Designing a minibinder against acyl-CoA thioesterase I

The target is acyl-CoA thioesterase I from Pseudomonadota.

Target sequence: MLVAAWQPAQAADAARTLLVVGDSLSAGFGLEPGQGWVALLQDRLEARGYGYRVVNASTSGDTTTGGLGRLPRALKLHQPAIVIIELGGNDGLRATPVALIRDNLAAMTRMAQDAGARVILAGLQMPPNYGERYTASFAAIYPAVAKTTGAAVIGFFMKDVALDPAMMQADGIHPNAAGQSRLLDNAWPVIEREIRALSGKR

Starting binder sequence: QSLRDLLRQLRRKVIFFAIEIDSLFRILYRLLEEYREMRDNGDDDEDLDLAAREIRAIVEIIYQNFVDFLRRIAAIFRRMREALR

Predicted starting complex, target first:
């Protein structure tokens, strides 16, 4: 009877997990459920026939320090095959020293890799009004961590979103619903490449 | 920049902050309840340490959000005072 009425998927068919650890950009601040880019990612994975379940562990206001504190438990609970780290924006808005941001992202990356996951870093940039030195140093964090850890990187996650008022909420900080599909398009080539790399390994 | 525009900015910031901070407190309370249950169930010290680390991270996020909010509204009030000169 139990088998005929309800049987959850057996462990052998468990979908691989893609974990997103981000801030308000990934938590969907100001959006209706299902509008955020992470929800759209789940939809696209299904439409493309990839067997991934997306877990969104993003928290509005999070920093690389906060993410570093939350990541160990998320890795244990979800055992992800892929981790997307979308953090550093709030660190930058606070003018956090670049070395600390870089070291935290590298630590999170290595922690996720040690747990068996492939890592994707969502590259972020600061607005020009933070000064040329800080802005350049900040943008350089993501490729530098990728180089030292082997993580993949989305070069500029908010490309064609951050400076387009039609894609932004009234606060000028958070993308609106229209911006979400563009965030996904910016991330998708890297995400799909990593998924295919895992499939090619069996 | 008109006083009316500054007052509208201020109100918007307060509303967005209230929504965001309420969400963070809900997360914190859920984690605290989960931690208590783990202790009552005799979970491993390692699992309790991971949960405590997550709680401390959320508390720090809450603290930084308050700091950022106060800084931003102070800037708006400064502009309002200058607009009244």
């Amino acid at each position: 009877m139990l088998v005929a009425a309800w049987q959850p998927a057996q462990a052998a068919d468990a979908a691989r997990t893609l974990l997103v650890v981000g801030d308000s950009l990934s938590a969907g601040f100001g959006l209706e459920p299902g509008q955020g880019w992470v929800a759209l990612l789940q939809d696209r994975l299904e439409a493309r026939g990839y067997g991934y379940r997306v877990v969104n562990a993003s928290t509005s206001g999070d920093t690389t320090t906060g993410g570093l504190g939350r990541l160990p438990r998320a890795l244990k609970l979800h055992q992800p095959a892929i981790v997307i780290i979308e953090l550093g924006g709030n660190d930058g808005l606070r003018a956090t020293p670049v070395a600390l941001i870089r070291d935290n992202l590298a630590a999170m990356t290595r922690m996720a890799q040690d747990a068996g996951a492939r890592v994707i870093l969502a590259g972020l940039q600061m607005p020009p009004n933070y000064g040329e030195r800080y802005t350049a140093s900040f943008a350089a964090i993501y490729p530098a961590v990728a180089k030292t850890t082997g993580a993949a990187v989305i070069g500029f996650f908010m490309k064609d979103v951050a400076l387009d008022p039609a894609m932004m909420q009234a606060d000028g900080i958070h993308p609106n619903a229209a911006g979400q599909s563009r965030l996904l398009d910016n991330a998708w080539p890297v995400i799909e490449r990593e998924i295919r790399a895992l499939s090619g390994k069996r | 920049q008109s006083l009316r525009d500054l007052l509208r900015q201020l109100r918007r910031k307060v509303i967005f902050f209230a929504i965001e901070i309420d969400s963070l407190f809900r997360i914190l309370y859920r984690l605290l309840e989960e931690y208590r249950e783990m202790r009552d169930n005799g979970d491993d010290d390692e699992d309790l340490d991971l949960a405590a680390r997550e709680i401390r991270a959320i508390v720090e996020i809450i603290y930084q959000n308050f700091v950022d909010f106060l800084r931003r509204i102070a800037a708006i009030f400064r502009r309002m005072r200058e607009a009244l000169r």

Every structure and outcome here is a computed prediction, with no laboratory measurement behind it.

1. Problem: Is the E20N/L24R/I61W variant predicted to be a stronger binder than the starting design, our first reference? Solution: No, it is predicted to be much weaker. On binder helix 1, E20 rests against target S60 and hydrogen-bonds to the G61 backbone, while L24 grazes target T59 and S60. On helix 2, I61 lies against target G61 and D62. The variant cannot be placed reliably on the target. Tryptophan may be too bulky here, but we cannot separate the three mutations.

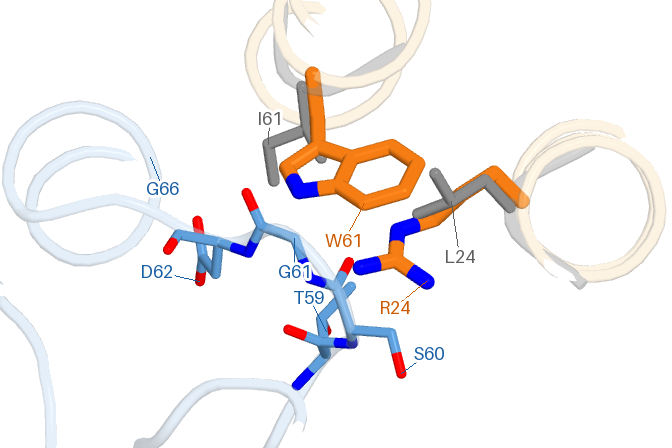
I61W and L24R, laid onto the reference pose near target T59, S60, G61 and D62, with old side chains gray, new ones orange and target residues blue. In every panel, a dashed line is a polar contact in that particular model; the text goes by what most predictions agree on, which may be fewer bonds.

2. Problem: Might the L24Y variant be expected to bind the target better or more poorly? Solution: Poorer binding is expected. Binder L24 only brushes target T59 and S60, yet with tyrosine there the binding arrangement becomes uncertain. Perhaps this target loop leaves too little room for an aromatic ring. A light contact need not mean there is space to fill.

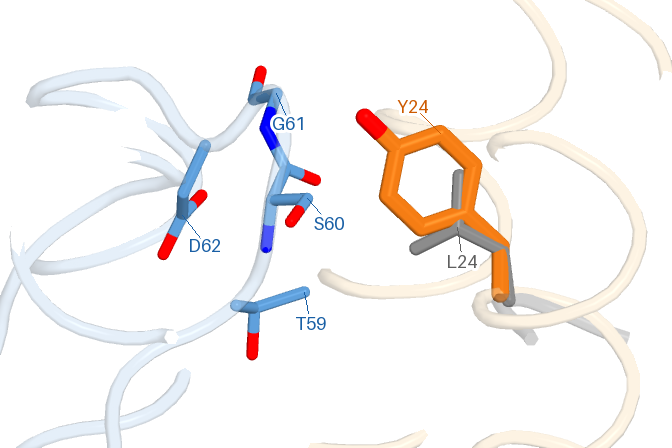
L24Y beside target T59, S60, G61 and D62.

3. Problem: Does the E20S/I61Y variant weaken or strengthen the modelled association with the target? Solution: It weakens it greatly in the prediction, so the starting design remains the reference. No dependable pose emerges. Serine may be too short to replace the hydrogen bond from binder E20 to target G61, and tyrosine may crowd the loop where binder I61 sits. Either or both could be responsible.

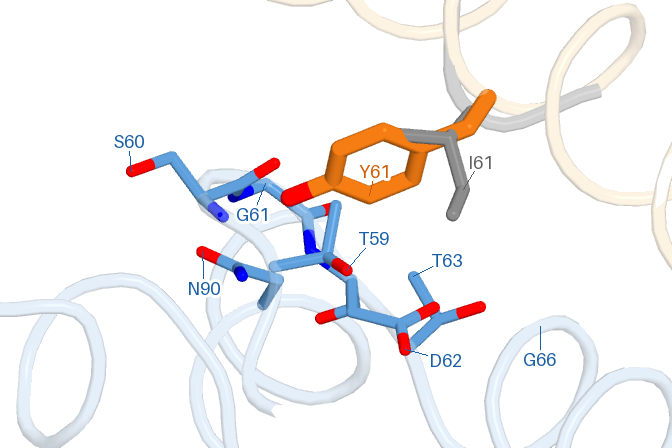
I61Y, laid onto the reference pose near target S60, G61, D62 and T63.

4. Problem: What would you expect if F16I/I27K/A57I were applied to the binder? Solution: Expect stronger binding, and this variant becomes the reference. Binder I16 keeps the phenylalanine's contact with target F29 but loses D171. Where I27 only skims target T59, K27 packs against it and forms a hydrogen bond, despite approaching the like charge of target R70. Binder I57 meets the same target residues as alanine, G66, G69 and R70, and plausibly covers the helix surface left open by those glycines more fully. No single mutation can take the credit.

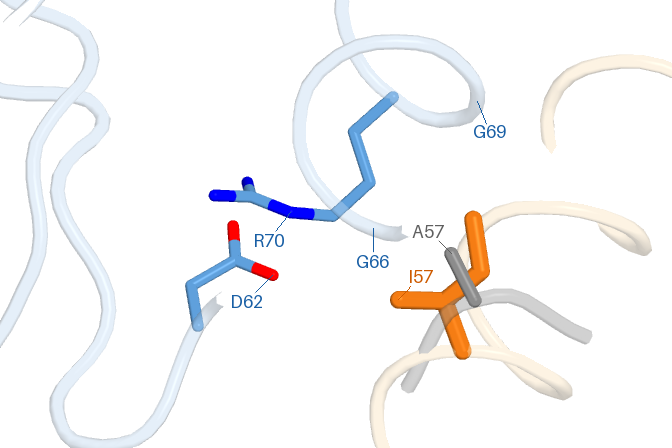
A57I with target D62, G66, G69 and R70.

5. Problem: Does R12I/E20M/E54D make this binder stickier in the prediction? Solution: Yes, it is predicted to be stickier, and all three mutations carry forward. Binder I12 touches target A170 as arginine did. M20 inherits the contacts that E20 makes in the reference with target F29 and S60, and an uncharged, greasy chain may suit that aromatic ring better. Binder D54 lies against target R70 and R73, keeping the salt bridge to R73 but giving up the one to R70. The like-charge encounter between binder K27 and target R70 also disappears. Any of these changes could contribute.

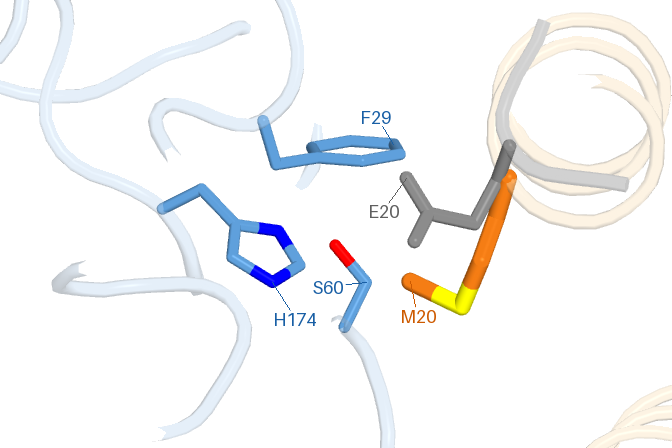
E20M with target F29, S60 and H174.

6. Problem: Relative to the reference, is the I61R variant modelled as a tighter or a looser binder? Solution: Much looser, by prediction. The reference sets binder I61 against target G61 and D62, whereas the variant finds no convincing placement. You might expect arginine to pair with D62, but a nearby acid does not guarantee a salt bridge. This lone mutation suggests that compact, nonpolar packing matters more here.

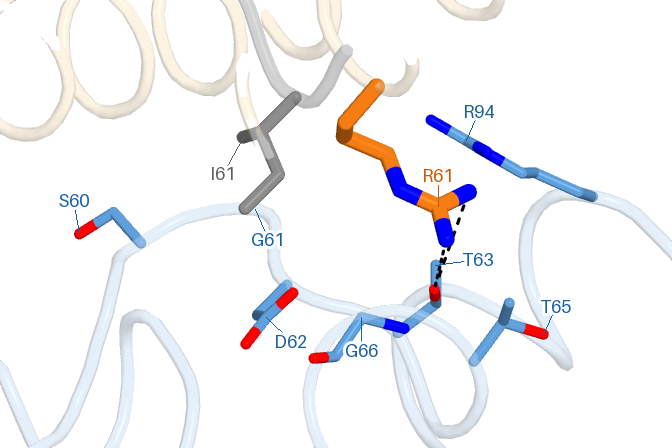
I61R among target G61, D62, T63, G66 and R94.

7. Problem: Is the E46D/D47Y/L50V variant predicted to be a stronger binder than the reference? Solution: No, its computed binding is far weaker. In the reference, binder E46 and D47 both form salt bridges with target K76, and binder L50 leans on target R73. The variant shortens one acid, removes the other and trims the leucine. Its pose is too uncertain to read, so a lost grip on this basic helix is only an inference.

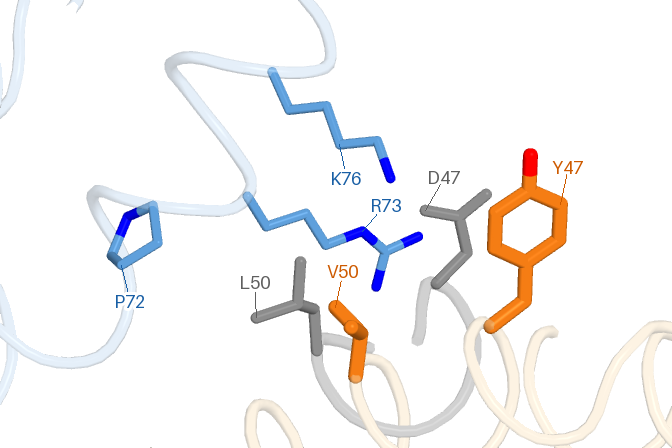
L50V and D47Y near target P72, R73 and K76.

8. Problem: Might the I19Y/A51Q/D54H variant be expected to bind more poorly or better? Solution: Much poorer binding is expected. Binder Q51 adds a hydrogen bond to the contact alanine makes with target R73, and binder M38 now reaches that arginine too. However, Y19 loses the isoleucine's hold on target F29, and H54 touches target R70 without the aspartate's salt bridge to R73. The new contacts apparently cannot repay those losses.

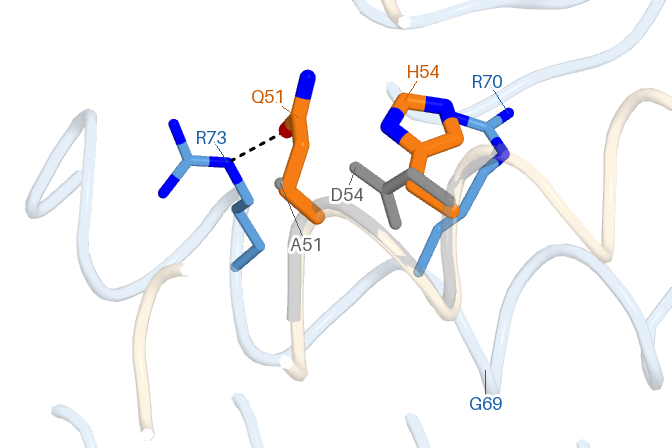
D54H and A51Q facing target G69, R70 and R73.

9. Problem: Does the L24F/I58V variant weaken or strengthen the modelled association? Solution: It is predicted to weaken it sharply. Binder F24 presses on target S60, which leucine hardly reaches, while the shorter V58 loses the contact of I58 with target T59. Elsewhere, binder M20 leaves S60, and binder K27 loses a hydrogen bond to the target S58 backbone and again nears target R70. The ring may displace its neighbors, which would fit L24Y, although I58V could also contribute.

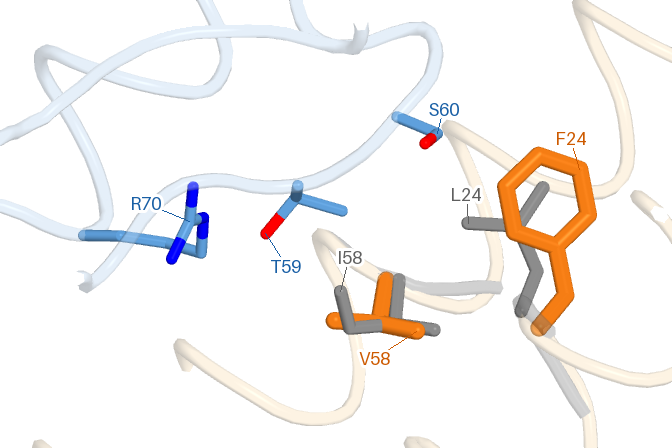
L24F and I58V with target T59, S60 and R70.

10. Problem: What would you expect if I19K/R53Q were applied to the binder? Solution: Expect stronger binding, which makes this variant the reference. Binder K19 lies against target F29 as isoleucine did, presumably using the hydrocarbon part of its chain. Binder R53 rests on target G69, whereas Q53 hydrogen-bonds to that residue's backbone. Removing a positive charge beside a helix bearing target R70, R73 and K76 may also help, but neither mutation is tried alone.

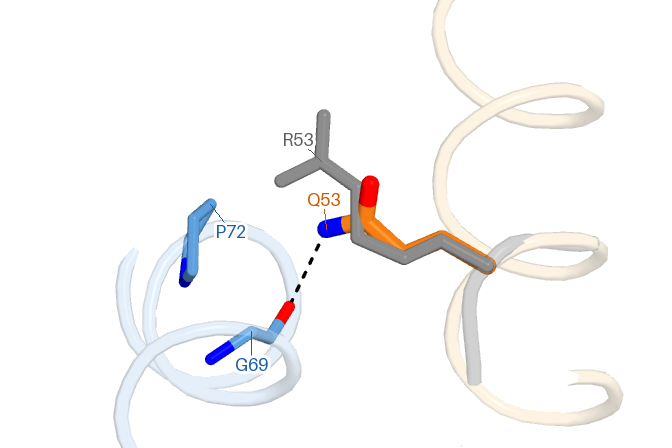
R53Q beside target G69 and P72.

11. Problem: Does Q64Y make this binder stickier in the prediction? Solution: No, it is predicted to be far less sticky. Binder Q64 makes only glancing contact with target R94, and tyrosine finds no consistent partner. The salt bridge between binder D68 and target R94 also vanishes. The cost may therefore be indirect, with a mutation at the rim disturbing a neighbor's charge pair.

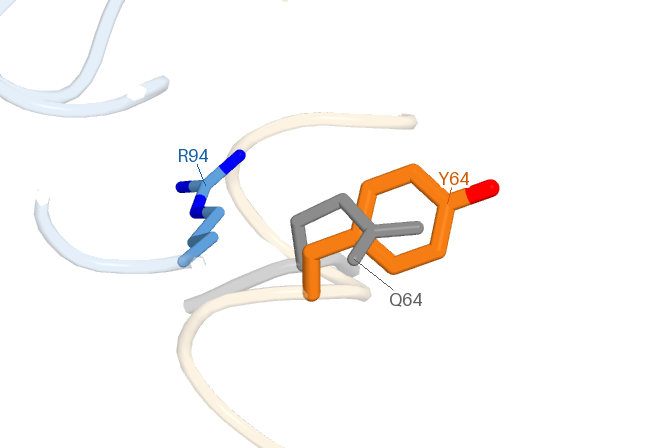
Q64Y near target R94.

12. Problem: Relative to the reference, is the L50T/I61N/Q64W variant modelled as tighter or looser? Solution: Its predicted binding is much looser. Polar residues replace binder L50, which contacts target R73, and binder I61, which covers target G61 and D62. Another aromatic residue replaces binder Q64 near target R94. Earlier variants make each mutation suspect, but without a trustworthy pose the contacts cannot tell us which matters most.

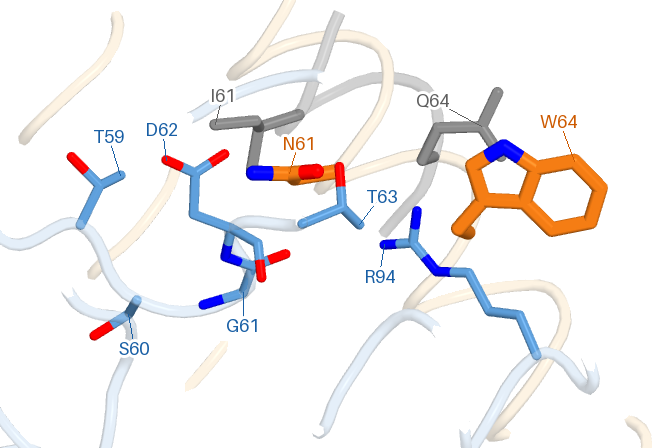
I61N and Q64W with target G61, D62, T63 and R94.

13. Problem: Is the S23E variant predicted to be a stronger binder than the reference? Solution: Yes, it is predicted to be stronger, and it becomes the reference. Binder S23 scarcely reaches target S60, while E23 forms a hydrogen bond with it. With only one mutation, we can assign the gain to this position. The likely reason is that the longer glutamate brings an acceptor within reach of the target loop.

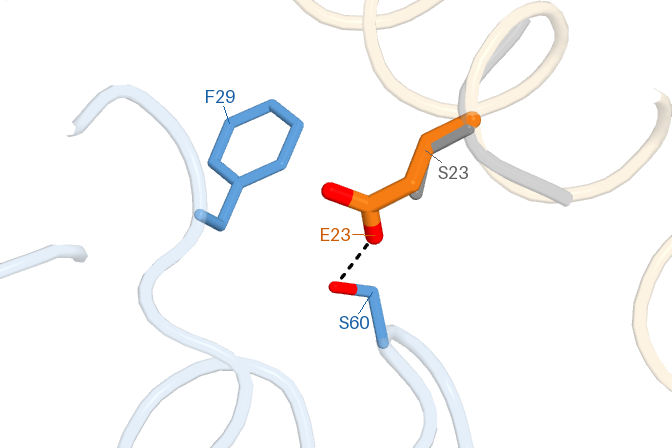
S23E with target F29 and S60.

14. Problem: Might I61R, applied to the current reference, be expected to bind better or more poorly? Solution: Poorer binding is expected, though the penalty is smaller than before. This time there is a pose to read. Binder R61 touches target G61 and hydrogen-bonds to its backbone, but it loses the isoleucine's packing against target D62 and brings a positive charge near target R94. Lost packing and repulsion probably outweigh the new bond.

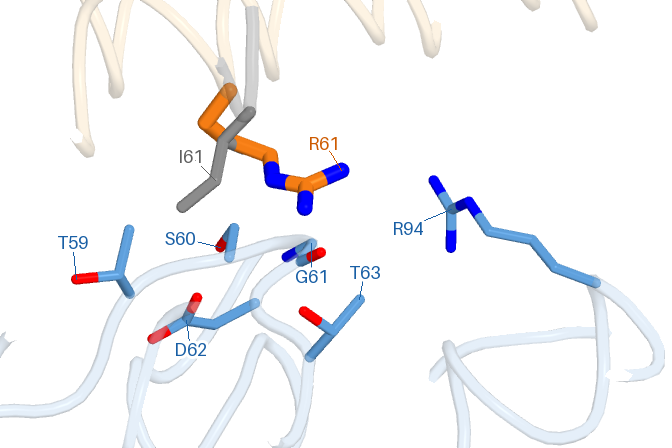
I61R near target S60, G61, D62 and R94.

15. Problem: Does the M20N/K27Y variant weaken or strengthen the modelled association? Solution: It is predicted to weaken it greatly, so the reference stands. Binder N20 keeps the methionine's contact with target F29 but loses S60. Y27 only brushes target T59 and R70, without the lysine's packing on T59 or its hydrogen bond to the S58 backbone. Binder D54 gains contact with R70, but binder I12, K19 and E23 lose their interactions with target D171, F29 and S60, respectively. Together, the mutations appear to unsettle much of helix 1.

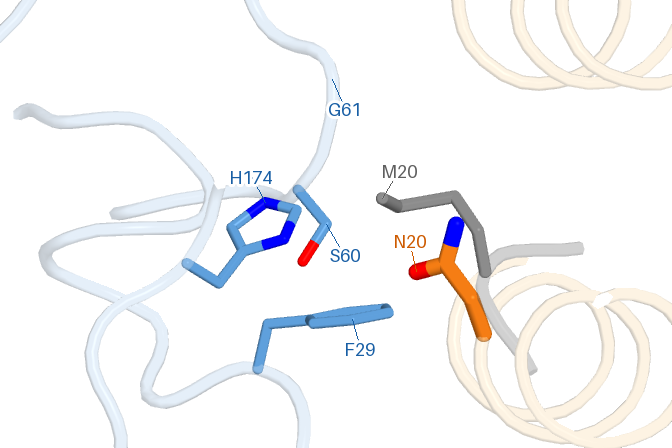
M20N with target F29, S60, G61 and H174.

The best design is variant 13, which is predicted to bind far better than the start and carries R12I/F16I/I19K/E20M/S23E/I27K/R53Q/E54D/A57I.

Final binder sequence: QSLRDLLRQLRIKVIIFAKMIDELFRKLYRLLEEYREMRDNGDDDEDLDLAAQDIRIIVEIIYQNFVDFLRRIAAIFRRMREALR

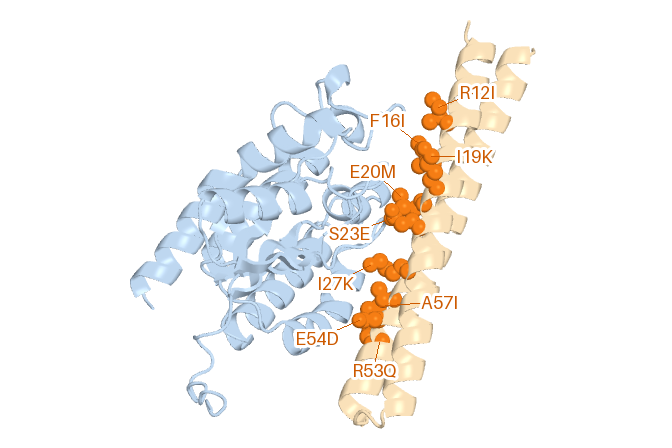
The final complex, with the target pale blue, the binder pale orange and side chains that differ from the start as orange spheres.

What, then, does this target want from a binder? On helix 1, the predictions favor hydrocarbon packing followed by hydrogen bonds. Binder I16, K19 and M20 gather around target F29, and in the final complex I12 and I16 also touch target D171. Long polar side chains then reach the target loop, with binder E23 bonding to S60 and binder K27 to the S58 backbone.

On helix 2, the predictions favor branched, nonpolar residues over the target's glycines, with binder I57 against G66 and G69 and binder I61 against G61 and its neighbor D62. They also favor acids opposite the target's basic residues: binder E46 and D47 for K76, D68 for R94, and D54, joined by E34 from helix 1, for R73. Binder L50 and A51 add nonpolar packing on that same arginine.

The predictions argue against arginine at binder position 61 and tyrosine at 24 or 64, each tried alone. Other replacements of I61, phenylalanine at 24, the loss of acids at 47 or 54, and M20N/K27Y fare badly but are tried only in combinations, so those warnings are less specific. Likewise, among the retained mutations, only S23E has a predicted benefit shown on its own.